# Designing a minibinder against Cas2

A phenylalanine on a β-strand of bacterial Cas2, a CRISPR-associated endoribonuclease, sits in the middle of the site where a 77-residue minibinder is modelled to dock. Every structure and binding outcome here is a computer prediction, not a measurement.

Target sequence: MLLVSYDISNNKLRTQFAKFLKKYGYRLQYSVFEIKNSDRIIENITTEIEEYYGDKFEQTDSVIIFILSKTCEKIKFGYAKNSDEDLIII

Starting binder: SSSERLRERLIEIFTIILRELYKDYGLSFDLIYQVAKELADEFIKNGVDFKFLINISAEELFKIGNKALERIKKELQ

Predicted starting complex, target first:
Amino acid sequence: MLLVSYDISNNKLRTQFAKFLKKYGYRLQYSVFEIKNSDRIIENITTEIEEYYGDKFEQTDSVIIFILSKTCEKIKFGYAKNSDEDLIII
Amino acid sequence: SSSERLRERLIEIFTIILRELYKDYGLSFDLIYQVAKELADEFIKNGVDFKFLINISAEELFKIGNKALERIKKELQ
């Protein structure tokens, strides 16, 4: 499970950031998204924040990214080695 | 205040996380919410800067959550 919570004061920037997150997941609450827990997706999100959004945030703005990973597969012995898939925790 | 706003966001995040993490433990919503508040306060107390990224394993979060559960259950005695 990957959660992104944001508090962005500028309305246009907040809308832009939400649209960016919709590429990778879906909204759970007004300012909270659930994202597929993938190293590639995490890298894409953190890179975009560091290189684009970070310069545009006001001092009171923040983004919180929680990354929870849990390997719980009944076929983890062989199948997980052959696939680059996100963990889904239900 | 910015500190109280951070606390409220952390409580919201931890409530979502703890519902999933403890889904098979039969915990009431009120108990989950109390644990979420304890976790939020603990993270703020330890001076964690939440401007960007918190990366924590499910195992580590279970350890912190179980400690909070034990404290809360003792207080309810």

That phenylalanine, target F66, meets binder I13, F14 and I17 from the first helix, along with I54 and I56 from a strand that pairs with target I65 and I67. Nearby, binder R5 forms a salt bridge with target D7. Each candidate makes one change to the best design so far.

## L53Y

Could L53Y boost the binder's affinity for the target?

Prediction: No, binding likely stays level. On the binder's strand, L53 rests against target I65 and I67. Tyrosine keeps I65 and, in a shifted pose, trades I67 for target T46 and F77. The exchange may simply balance out, and leucine stays.

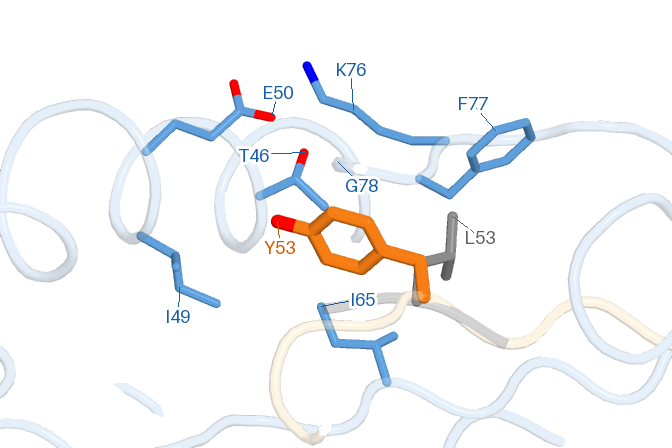
L53Y near target T46, I65 and F77, with the old side chain gray, the new one orange and target residues blue. The close-ups each come from a single predicted structure, whose polar contacts are dashed; a bond that most other predictions lack is treated as absent in the text.

## R9Q

What impact does R9Q have on binding strength?

Prediction: Binding strength increases. In the binder's first helix, R9 hydrogen-bonds to target S5 and S62 and lies against Y6, D7 and I64. Glutamine keeps the hydrogen bonds and I64 but leaves Y6 and D7. The pose adjusts, bringing binder L10 onto target I64 and binder E12 onto target V32. A shorter, neutral side chain may let the helix settle more snugly. R9Q is carried forward.

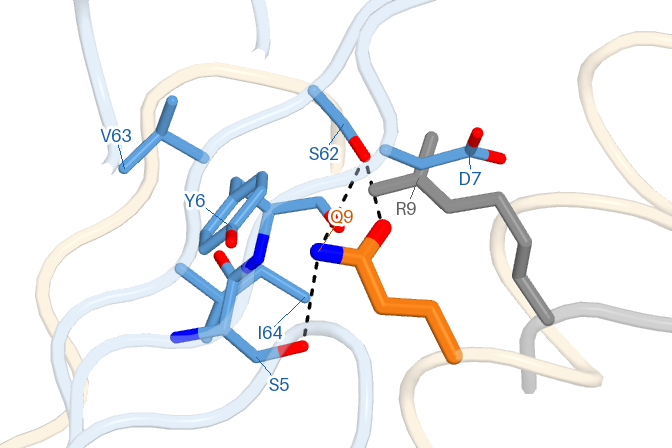
R9Q beside target S5, Y6, D7, S62 and I64.

## F50P

Would the binder bind better or worse after F50P?

Prediction: Neither, it should be similar. Binder F50, in the loop before the strand, touches target S62. Proline does too, and adds a backbone hydrogen bond with target V63 as the pose moves. The aromatic ring seems dispensable, but the change is not kept.

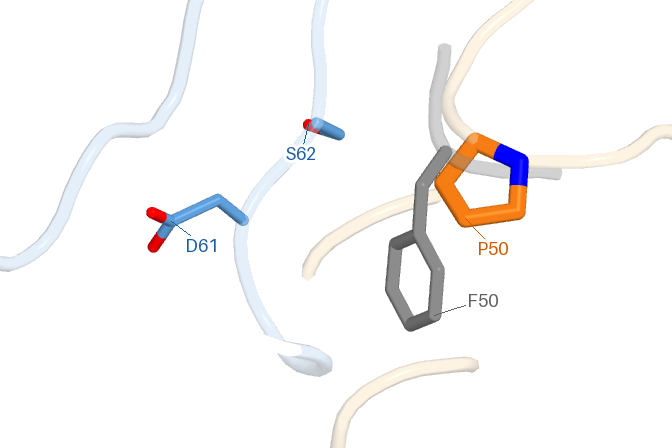
F50P beside target D61 and S62.

## F14V

Does F14V hurt the binder's binding?

Prediction: No, binding is essentially unchanged. Binder F14 leans on target F66 from the first helix, whereas valine only grazes it. The binder repositions and its F43 reaches F66, perhaps making up for the missing ring. The design retains F14.

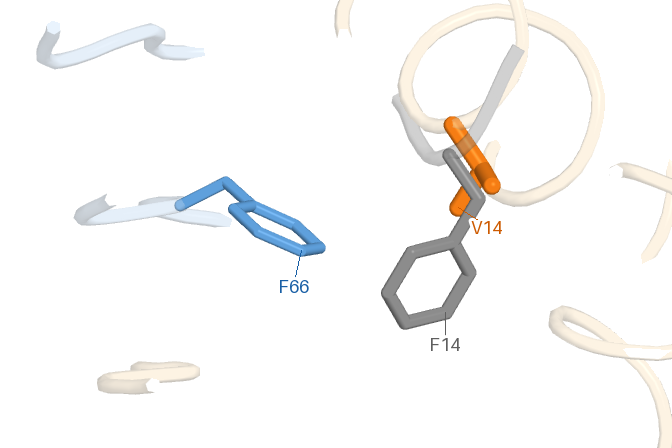
F14V next to target F66.

## Q9N

Would Q9N make the binder bind any differently from the best design so far?

Prediction: No, essentially no differently. Asparagine, one carbon shorter, still hydrogen-bonds to target S5 and S62 and touches I64. It loses the bond to the S5 backbone and picks up contact with target D7. Either neutral amide appears to suit this polar spot, and glutamine remains.

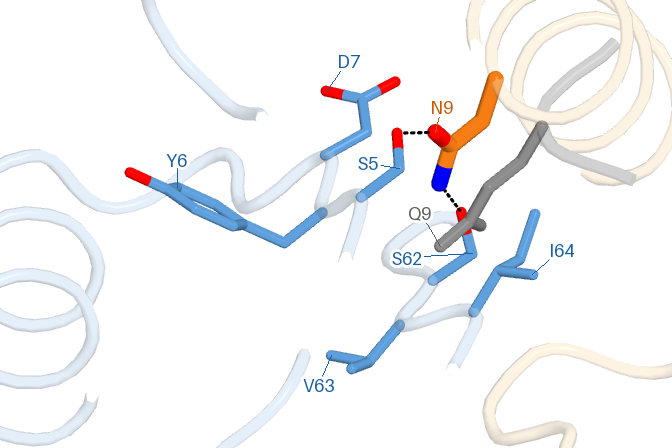
Q9N among target S5, D7, S62 and I64.

## A58S

For binding to the target, is A58S an upgrade or a downgrade?

Prediction: Neither; a sideways move. In the binder's third helix, A58 touches target L68. Serine replaces that contact with hydrogen bonds to the backbone of target S69. Such bonds may only repay the cost of displacing water, and alanine stays.

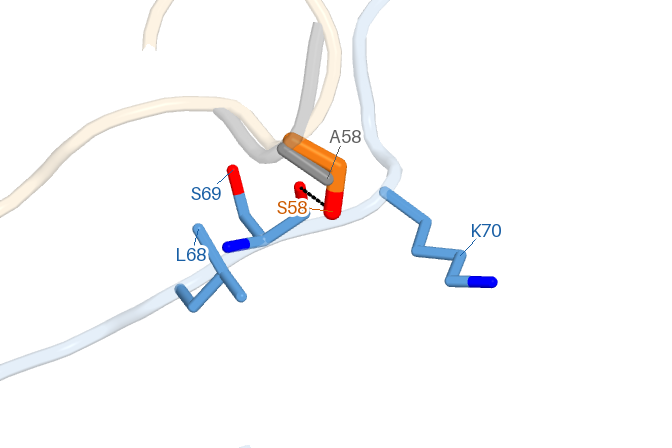
A58S near target L68, S69 and K70.

## I16A

Could I16A strengthen binding to the target?

Prediction: No, it likely reduces binding. From the binder's first helix, I16 covers target L3, Q29 and V32. Alanine's methyl group is probably too small to fill this largely hydrophobic patch, though the candidate's placement is too uncertain to read its contacts. I16 is retained.

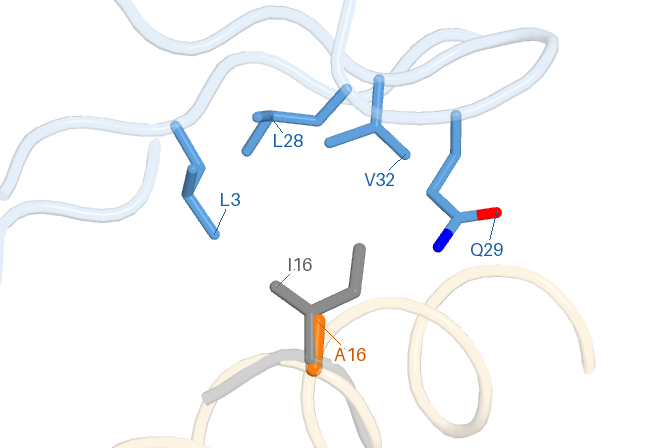
I16A with target L3, L28, Q29 and V32.

## F52W

How does F52W affect binding strength?

Prediction: Binding strength is unaffected. On the binder's strand, F52 makes backbone hydrogen bonds with target V63 and I65. With tryptophan, the pose shifts, those bonds drop away and the residue rests on target I49. New packing may offset lost pairing. The change is set aside.

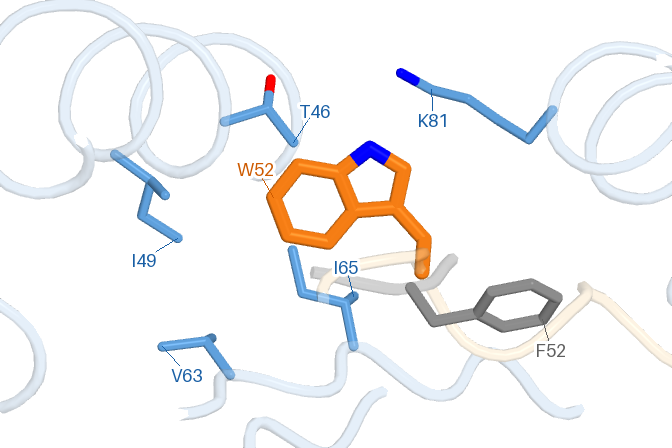
F52W near target T46, I49, V63 and I65.

## G65I

Would binding be better or worse after G65I?

Prediction: Worse, apparently. Neither glycine nor isoleucine at this position in the binder's third helix touches the target consistently. Yet the pose changes: binder I56 loses its backbone bond with target I67, and binder L61 leaves target L68. The added bulk may disturb the binder's own packing, so glycine stays.

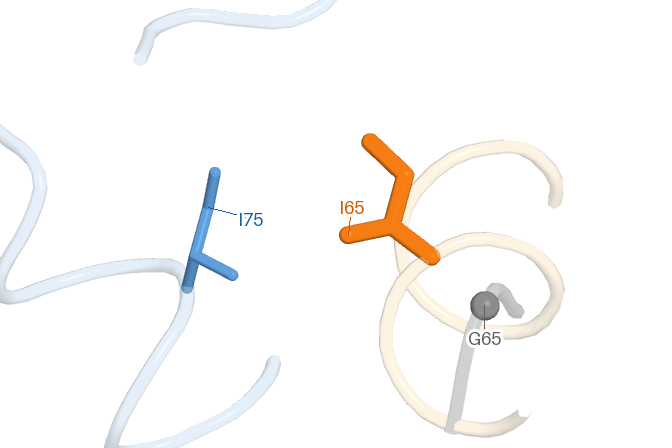
G65I with target I75.

## I17V

Does I17V hurt binding?

Prediction: No, it helps. Binder I17, in the first helix, contacts target L3 and F66. Valine, also hydrophobic and branched but one carbon smaller, keeps only F66 as the pose shifts. The contacts alone do not explain the gain, although relief of crowding is possible. I17V joins R9Q in the best design so far.

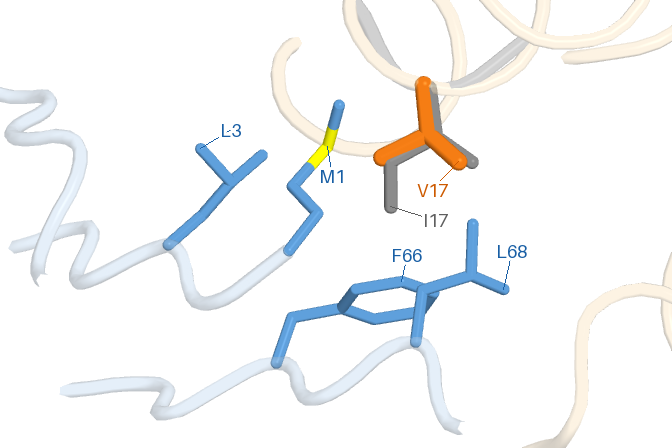
I17V near target M1, L3, F66 and L68.

## F52S

Would F52S leave the binder binding the target any differently?

Prediction: Yes, far more strongly. In the best design so far, binder F52 pairs through its backbone with target V63 and I65 and touches I64. Serine gives up the I64 contact but preserves the pairing.

Its neighbors gain hydrogen bonds: binder F50 with the backbone of target V63, and binder K51 with that of target D61. Binder R5 loses one to target T60. A small side chain plausibly lets the strands zip together over a longer stretch. F52S is carried forward.

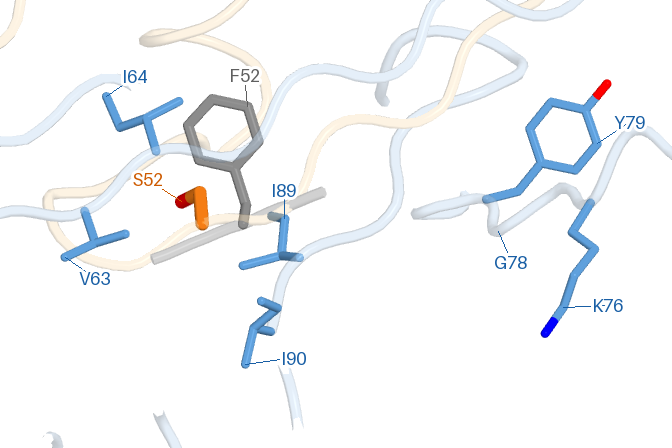
F52S near target V63, I64, I89 and I90.

## I16Q

Is the I16Q variant an upgrade or a downgrade for binding?

Prediction: A downgrade. Binder I16 sits against target L3 and V32, while glutamine merely brushes L3 and Q29. Binder Q9 also loses packing against target S5. Together with the alanine result, this suggests that the patch needs both bulk and hydrophobicity. Isoleucine stays.

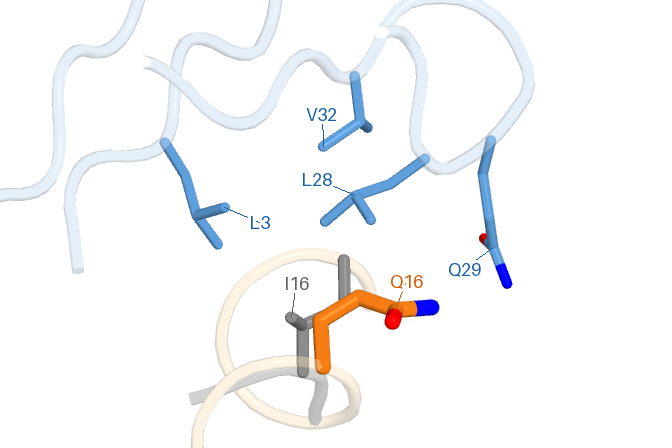
I16Q facing target L3, L28, Q29 and V32.

## S52M

Could S52M raise the binder's affinity?

Prediction: No, it likely reduces binding sharply. Methionine keeps serine's backbone bonds with target V63 and I65, but binder K51 loses its bond to target D61, while binder R5 regains one to target T60. This partly reverses the rearrangement seen with serine. Like the aromatic residues, methionine may be too bulky here, and S52 remains.

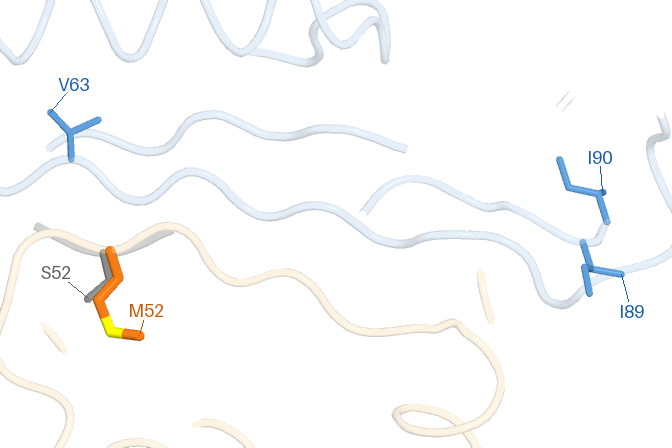
S52M beside target V63, I89 and I90.

## N55E

What does N55E do to binding strength?

Prediction: Binding strength is about the same. On the binder's strand, N55 touches target I67 and hydrogen-bonds to S69. Glutamate still touches both, but exchanges that bond for a salt bridge and a backbone bond with target K76. Water may screen the charges enough to cancel any benefit. The change is not adopted.

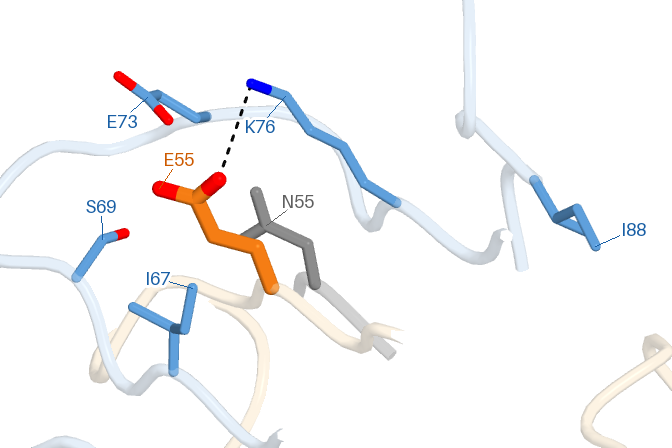
N55E near target I67, S69 and K76.

## A58E

Would the binder hold the target better or worse after A58E?

Prediction: Neither, it should be similar. Binder A58 now touches target L68 and shares a backbone hydrogen bond with S69. Glutamate preserves both and adds a salt bridge to target K70. With serine also making little difference, this position seems tolerant. Alanine is kept.

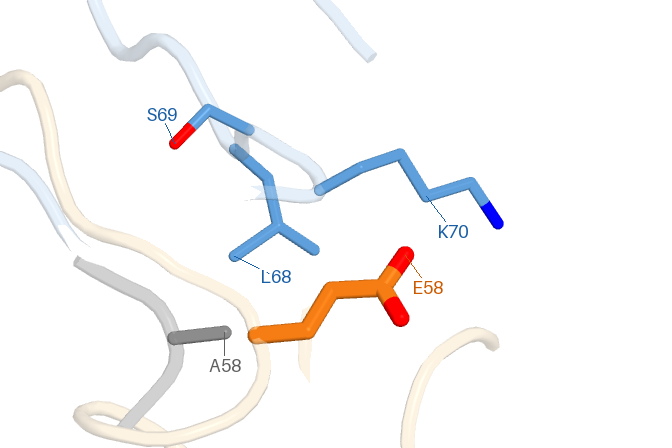
A58E beside target L68, S69 and K70.

## N55R

Does N55R weaken binding?

Prediction: No, binding is essentially unchanged. Arginine keeps binder N55's contact with target I67 but drops the hydrogen bond to S69. Neutral, negative and positive side chains fare alike here, suggesting that charge matters little. Asparagine stays.

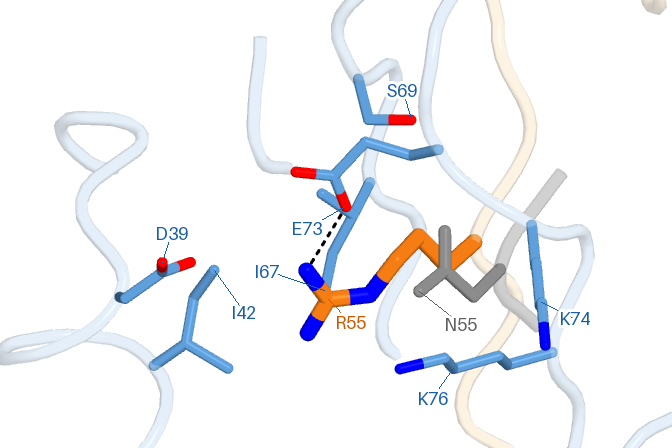
N55R near target I67, S69, E73 and K76.

## The resulting design

The best design overall carries R9Q, I17V and F52S. It is predicted to bind far better than the starting binder, with a confidently modelled interface.

Final binder: SSSERLREQLIEIFTIVLRELYKDYGLSFDLIYQVAKELADEFIKNGVDFKSLINISAEELFKIGNKALERIKKELQ

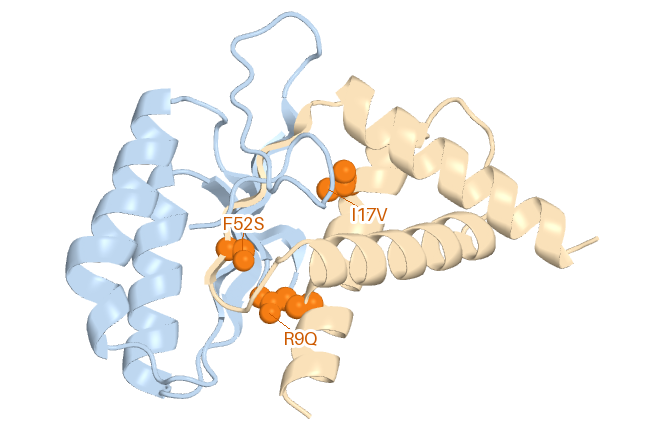
The whole final complex, with the target pale blue, the binder pale orange and side chains that differ from the start as orange spheres.

## What this target wants

The predictions favor a binder strand that pairs with target V63, I65, I67 and S69 through the backbones of binder positions 50, 52, 54 and 56. The largest predicted gain comes from small, polar serine at 52, where phenylalanine, tryptophan and methionine all appear less suitable.

They also favor hydrophobic cover for target L3, V32, I64, F66 and L68, supplied by binder L10, I13, F14, I16, V17, I54, I56 and L61. Size matters locally: binder position 16 prefers isoleucine to alanine or glutamine, whereas 17 prefers valine to isoleucine. At binder position 9, a neutral amide that hydrogen-bonds to target S5 and S62 is favored over arginine.

Binder positions 14, 50, 53, 55 and 58 tolerate the changes tried, and added salt bridges to target K70 or K76 bring no clear predicted gain. The predictions argue against bulk at binder position 52, a tiny or polar side chain at 16, and isoleucine in place of binder G65, even though that residue has no lasting contact with the target.